Mutating a minibinder against a DUF317 protein

The surface we are looking at belongs to a DUF317 domain-containing protein from Kitasatospora. It is a helical face of histidines, tyrosines and leucines, bordered by glutamates and a proline-rich tail, and a 93-residue minibinder covers it with a helix and neighbouring strands. Every structure and outcome here is a computed prediction, still awaiting a test at the bench.

The target sequence: MVDTETASPLSHDAHYLVTTAGLYGWHIERQPNGPVRLTRPGWILALTFHPHGAFRHGRALGPAVEDEDVSLGEVLEILEQCGRPALPR

The starting binder: GEFEFSIDSESAGNYELSADIYRNGELVDSNSIKRYYSSEEIREALASIKSGEIEESSNYIVRYAYRMRRYLERLSEEYPELDFRIEVRLRKQ

Computed backbone of the complex, before any changes:
Amino acid sequence: MVDTETASPLSHDAHYLVTTAGLYGWHIERQPNGPVRLTRPGWILALTFHPHGAFRHGRALGPAVEDEDVSLGEVLEILEQCGRPALPR
Amino acid sequence: GEFEFSIDSESAGNYELSADIYRNGELVDSNSIKRYYSSEEIREALASIKSGEIEESSNYIVRYAYRMRRYLERLSEEYPELDFRIEVRLRKQ
Repeated sequence: MVDTETASPLSHDAHYLVTTAGLYGWHIERQPNGPVRLTRPGWILALTFHPHGAFRHGRALGPAVEDEDVSLGEVLEILEQCGRPALPR
Repeated sequence: GEFEFSIDSESAGNYELSADIYRNGELVDSNSIKRYYSSEEIREALASIKSGEIEESSNYIVRYAYRMRRYLERLSEEYPELDFRIEVRLRKQ
């Protein structure tokens, strides 16, 4: 049923990832049940979260990358390395 | 560009963790998140930042600050003609 091993109070992972994606010019789609899809030309990142909001799972499709599992850290690196910093508004 | 980080308390409680982004001295963007932090989490963040130990297993405060610093570096590279400063604050509510 519910996994009790998640000791981290990272209940705002989705907010953090969405904020970072915005800083680097990614298009952001939030789905009604909680998943987040981040896109740029040639990239799709499909992200899911545990019910309490911690990052659960990521899938990445890129120019030279087939559909792969990615960690939170790898998602953040892709957002930064393959994105472009948007001018602050 | 300059990066600043400040914490106004080390006691447990509800905090706002925020970043203010300045371009040529003018505040042009902000973001923040509100969350409860224990005194241990705050002390760990200070120790991790001081030691330079920043990675996936780092606490959220460190991750946030680290990513904002990286963003500042990227802004400066992409727009070398502009002067950017980012202030990250952890402020007890």

In each round we mutate the binder and compare it with the reference, the best design so far.

1. We begin with Asn31Ile + Tyr79Asn. Asn31, on the third strand, touches target Thr19, while Tyr79, in a loop, rests on target Leu87 and hydrogen-bonds to the Pro85 backbone. The ranking hardly moves, and we keep the starting design. Ile31 still meets Thr19, but Asn79 only grazes Leu87, which suggests the tyrosine's contacts are dispensable.

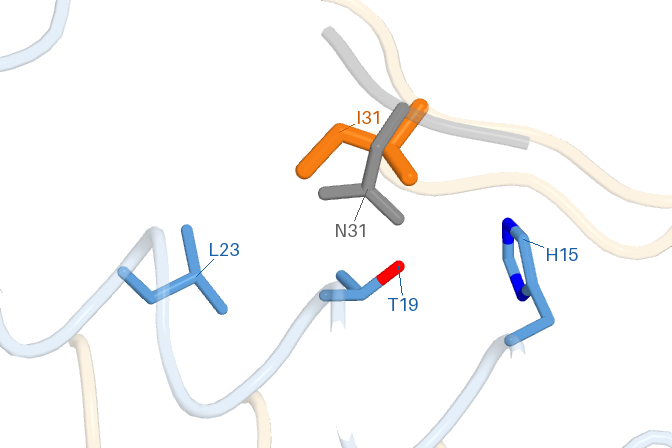
Asn31Ile, with the old side chain in gray, the new one in orange, and target His15, Thr19 and Leu23 in blue. Dashes in these pictures mark polar contacts in a single prediction; the text counts only contacts that most of the models share.

2. Next comes Tyr71Trp + Arg74Trp, on the second helix. Tyr71 lies against target Leu23, Tyr24 and Pro85, with hydrogen bonds to Tyr24 and the Ala86 backbone. Arg74 also touches Tyr24 and Pro85, and bonds to the target backbone at Glu80 and Gly83. This pair ranks far lower. The binder cannot be placed reliably, perhaps because two bulky rings overcrowd the patch.

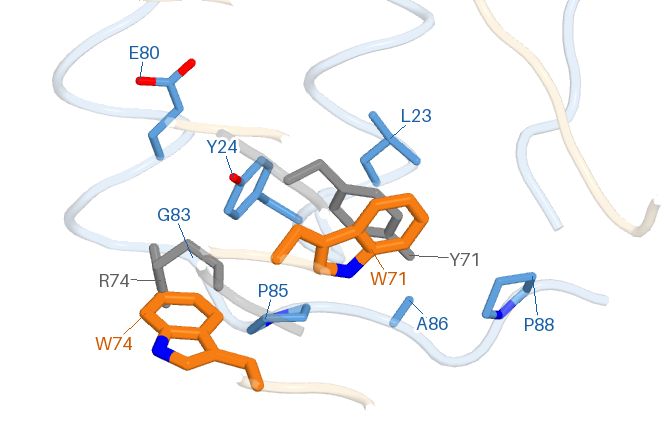
Tyr71Trp + Arg74Trp beside target Leu23, Tyr24, Glu80 and Pro85.

3. Arg74Ala shortens the same arginine that reaches the target backbone. The result ranks lower. Alanine still touches target Tyr24 and Pro85, but the hydrogen bonds disappear, as do strand contacts with target His15 and Thr19. Arginine's long reach and polar tip probably help seat the binder.

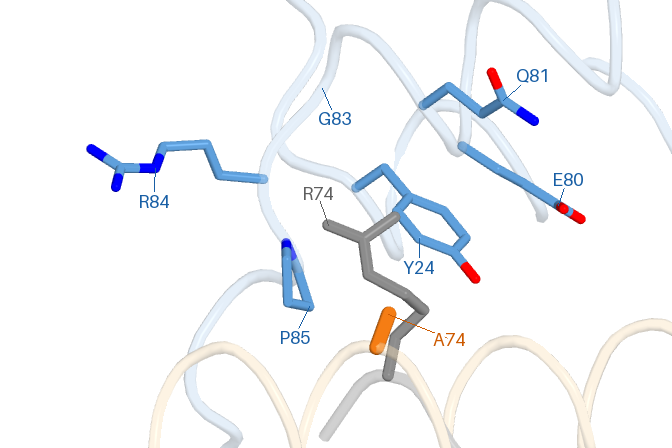
Arg74Ala with target Tyr24, Glu80, Gly83 and Pro85.

4. On the third strand we try Ile33Thr + Arg35Asp. Ile33 touches target His12 and His15; Arg35 meets target Pro9 and His12 and bonds to the Pro9 backbone. The variant ranks about level, so the reference stands. Thr33 keeps His15, Asp35 hydrogen-bonds to His12, and the helix gains polar contacts while losing a salt bridge to target Glu77. Gains and losses may simply cancel.

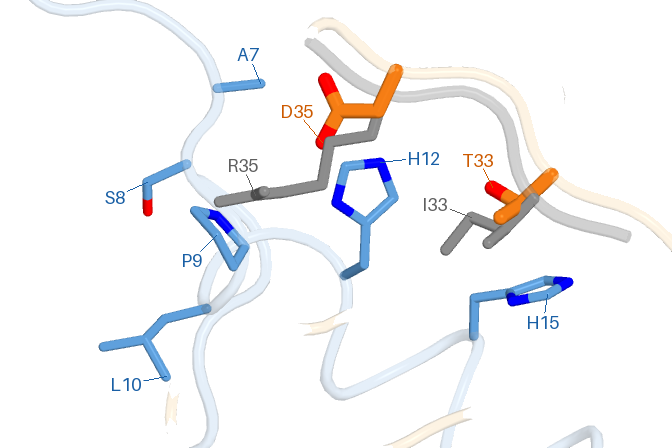
Ile33Thr + Arg35Asp near target Pro9, His12 and His15.

5. Ile21Leu + Tyr71Val changes a second-strand residue touching target Pro88, along with the tyrosine spanning target Leu23, Tyr24 and Pro85. It ranks far lower, with no trustworthy model of the complex. Valine plausibly leaves the ring's space unfilled, though we cannot separate the two mutations.

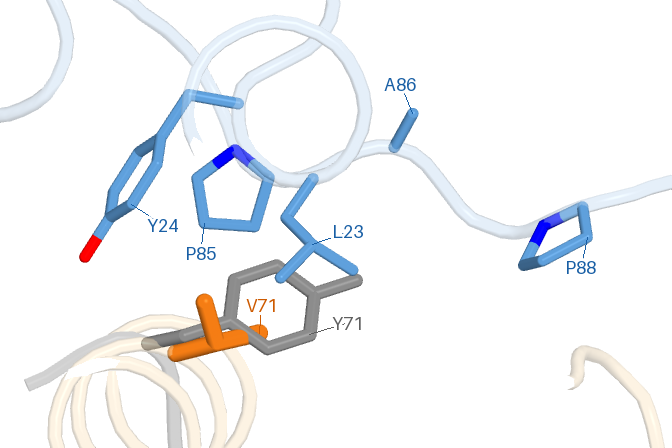
Tyr71Val among target Leu23, Tyr24, Pro85 and Ala86.

6. Now consider Tyr36Leu + Met68Phe. Tyr36, on the third strand, has no consistent target contact, and Met68, on the helix, touches target Leu23. This design ranks higher and becomes the reference. Phe68 covers both Thr19 and Leu23, while Leu36 stays uninvolved. Binder Arg63 gains a salt bridge to target Asp13, although some strand contacts lapse. The broader nonpolar contact is a likely explanation, but Leu36 could contribute indirectly.

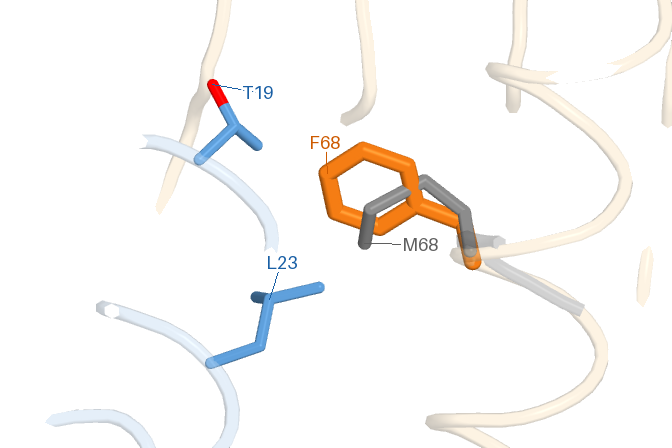
Met68Phe facing target Thr19 and Leu23.

7. In Asp29Val + Tyr60Asp, the strand aspartate starts out grazing target Pro88, and the helix tyrosine leaning on target His12 and Tyr16. The combination ranks lower. Val29 sits against Pro88 and Asp60 hydrogen-bonds to His12, but position 60 loses Tyr16, and binder Phe68 leaves target Thr19. Losing the aromatic surface may outweigh the gains.

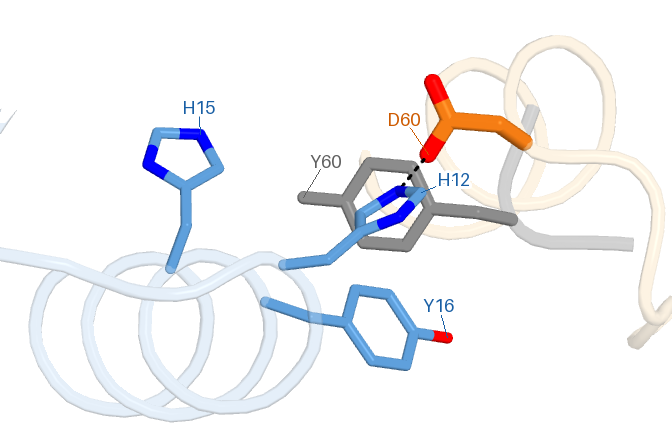
Tyr60Asp with target His12, His15 and Tyr16.

8. Ile33Tyr + Tyr79Asn replaces residues touching target His15 and Leu87, respectively. It ranks higher, and we carry both mutations forward. Tyr33 lies against target His12 and His15 and bonds to the backbone of Leu10 and His12. Asn79 only brushes Leu87, which binder Leu75 now contacts. Since Tyr79Asn was part of a level result in round 1, Tyr33 seems the likelier contributor.

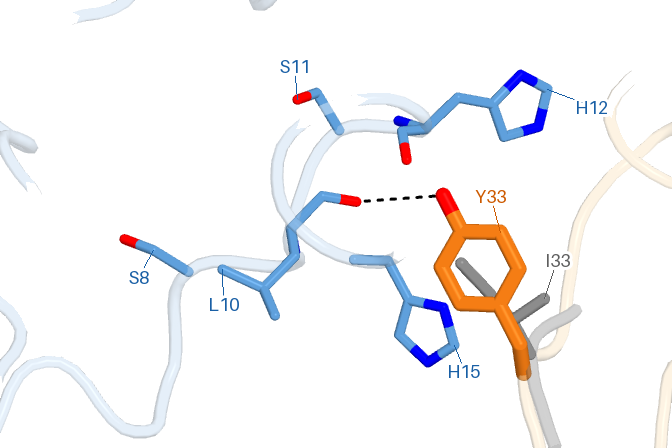
Ile33Tyr alongside target Leu10, His12 and His15.

9. We return to the helix with Arg74Trp + Glu78Asp. Both old residues touch target Pro85, and Arg74 also meets target Tyr24 and bonds to the Glu80 backbone. The variant ranks lower than the reference. Trp74 touches all of these without the hydrogen bond, and the shorter Asp78 scarcely reaches Pro85. Either loss could matter.

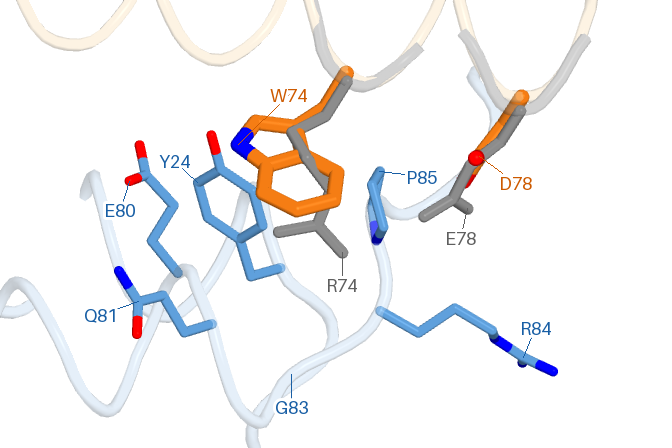
Arg74Trp + Glu78Asp near target Tyr24, Glu80, Arg84 and Pro85.

10. Earlier along that helix comes Arg63Lys + Tyr64Lys. Arg63 pairs with target Asp13 and rests on Tyr16, while Tyr64 touches target His15. Here the design ranks far lower, and its placement is too uncertain to read contacts from. Neighbouring lysines may be poor substitutes for flat groups that can lie against the target's rings.

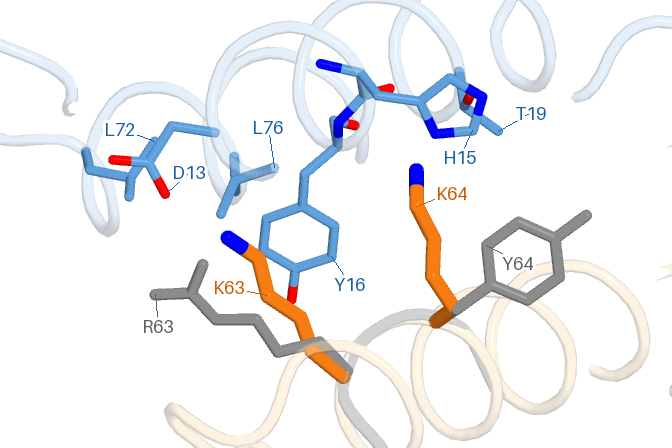
Arg63Lys + Tyr64Lys overlaid on the reference's pose, with target Asp13, His15 and Tyr16.

11. Phe68Trp + Tyr71Gln alters two rings that share target Leu23, with Phe68 also reaching target Thr19, and Tyr71 reaching target Tyr24 and Pro85. The pair ranks far lower, and no dependable binding arrangement emerges. Crowding at 68, loss of the ring at 71, or both could be responsible.

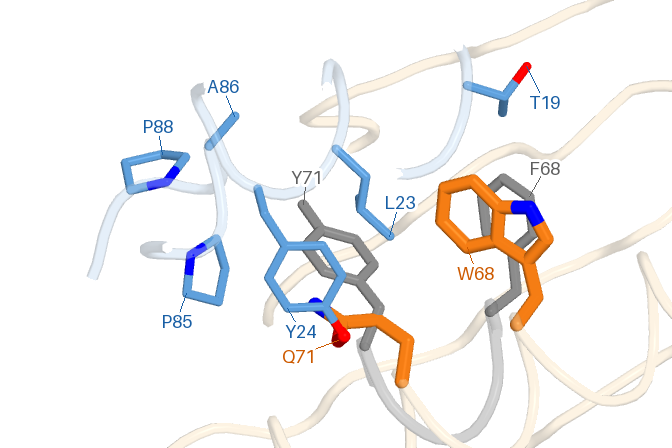
Phe68Trp + Tyr71Gln beside target Thr19, Leu23, Tyr24 and Pro85.

12. Now we take Arg74Trp alone, replacing the arginine that touches target Tyr24 and Pro85 and bonds to the Glu80 backbone. It ranks far lower. Tryptophan keeps Tyr24 and Pro85 but loses the bond, and binder Leu75 and Glu78 lose hold of target Pro88 and Pro85. As with alanine, nonpolar contact seems insufficient. The contacts do not explain why the drop is smaller in round 9.

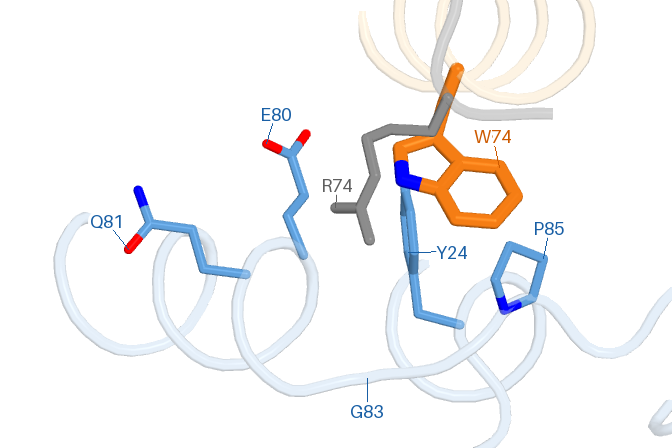
Arg74Trp with target Tyr24, Glu80 and Pro85.

13. Tyr33Ile + Tyr37Phe changes two strand tyrosines. Tyr33 touches target His12 and His15 and bonds to the nearby backbone; Tyr37 touches and hydrogen-bonds to His12. Together they rank lower. Ile33 retains only His15, Phe37 has no lasting contact, and binder Tyr60 and Tyr64 lose contacts too. The hydroxyl groups probably help secure this edge, though their separate shares are unknown.

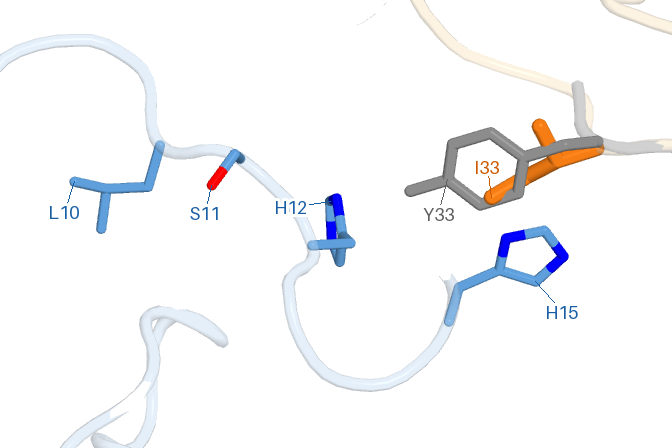
Tyr33Ile near target Leu10, Ser11, His12 and His15.

14. Asp29Gln changes a strand residue that only skims target Pro88. The mutant ranks higher and takes over as the reference. Gln29 makes fuller contact with Pro88, presumably because a longer, uncharged side chain suits that nonpolar ring. Valine also reaches it in round 7, where Tyr60Asp may mask a benefit.

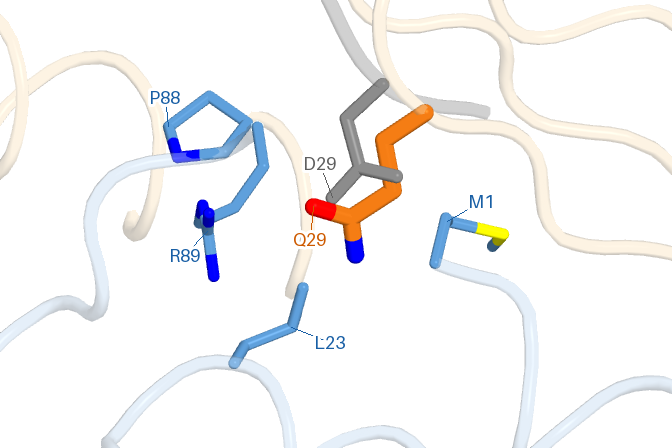
Asp29Gln beside target Pro88 and Arg89.

15. With Asn31Tyr + Ala65Arg, we replace a strand asparagine that brushes target His15 and Thr19 and a helix alanine with no regular target contact. The design ranks higher, so both are kept. Tyr31 reaches target Leu23, while Arg65 finds no steady partner on the target. Binder Tyr60 switches its hydrogen bond from target His15 to Asp13, and binder Tyr64 bonds to His15. Extra cover for Leu23, absent with isoleucine in round 1, may explain the gain, but neither mutation is tested alone.

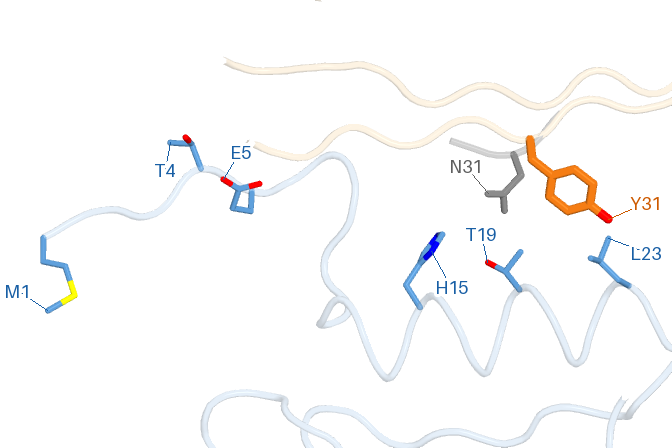
Asn31Tyr with target His15, Thr19 and Leu23.

16. Phe68Ile puts a branched side chain in place of the ring on target Thr19 and Leu23. This single mutation ranks far lower. Ile68 hardly reaches Leu23, and binder Tyr64 loses its grip on target His15 and the Tyr16 backbone, despite a restored salt bridge nearby. Being hydrophobic is apparently not enough without the reach of phenylalanine or the original methionine.

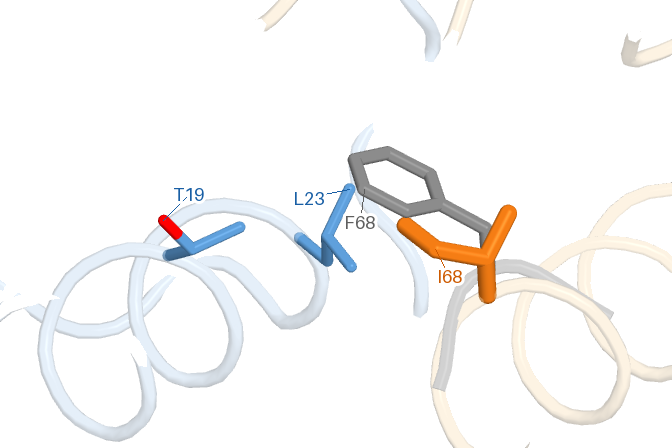
Phe68Ile facing target Thr19 and Leu23.

The best design overall comes from round 15 and carries Asp29Gln + Asn31Tyr + Ile33Tyr + Tyr36Leu + Ala65Arg + Met68Phe + Tyr79Asn. It ranks far higher than the start, and its interface is predicted with confidence.

Its sequence: GEFEFSIDSESAGNYELSADIYRNGELVQSYSYKRLYSSEEIREALASIKSGEIEESSNYIVRYRYRFRRYLERLSEENPELDFRIEVRLRKQ

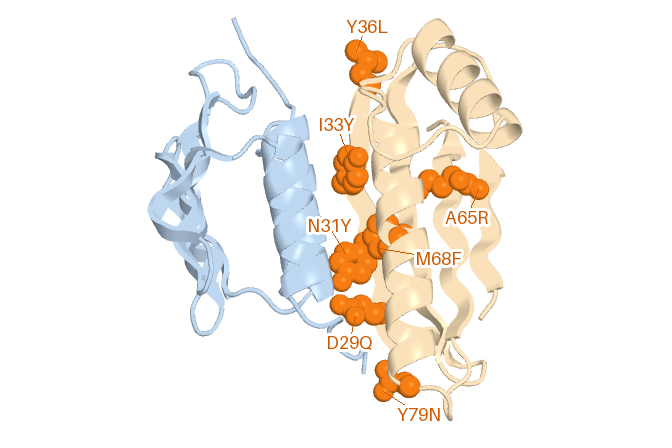
The final complex, with the target pale blue, the binder pale orange, and side chains changed from the start as orange spheres.

So what does this target want? On the binder's helix, the predictions favor phenylalanine at 68, over target Thr19 and Leu23, and arginine at 74, bonding to the target backbone at Glu80 and Gly83. Single mutations support both. Paired mutations suggest keeping Tyr71 between target Leu23, Tyr24 and Pro85, and Tyr60, Arg63 and Tyr64 around target Tyr16. Binder Arg67 and Arg70 form salt bridges with the target's glutamates, but remain untested.

On the strand, the predictions favor glutamine at 29, although its contact with target Pro88 is not evident in the final model. Less certainly, they favor tyrosines at 31, 33 and 37, facing target Leu23, His15 and His12. Tyr79 appears replaceable. They argue against isoleucine at 68, against alanine or tryptophan at 74 and, from paired mutations only, against enlarging the ring at 71 or giving up those at 60, 64 and 71.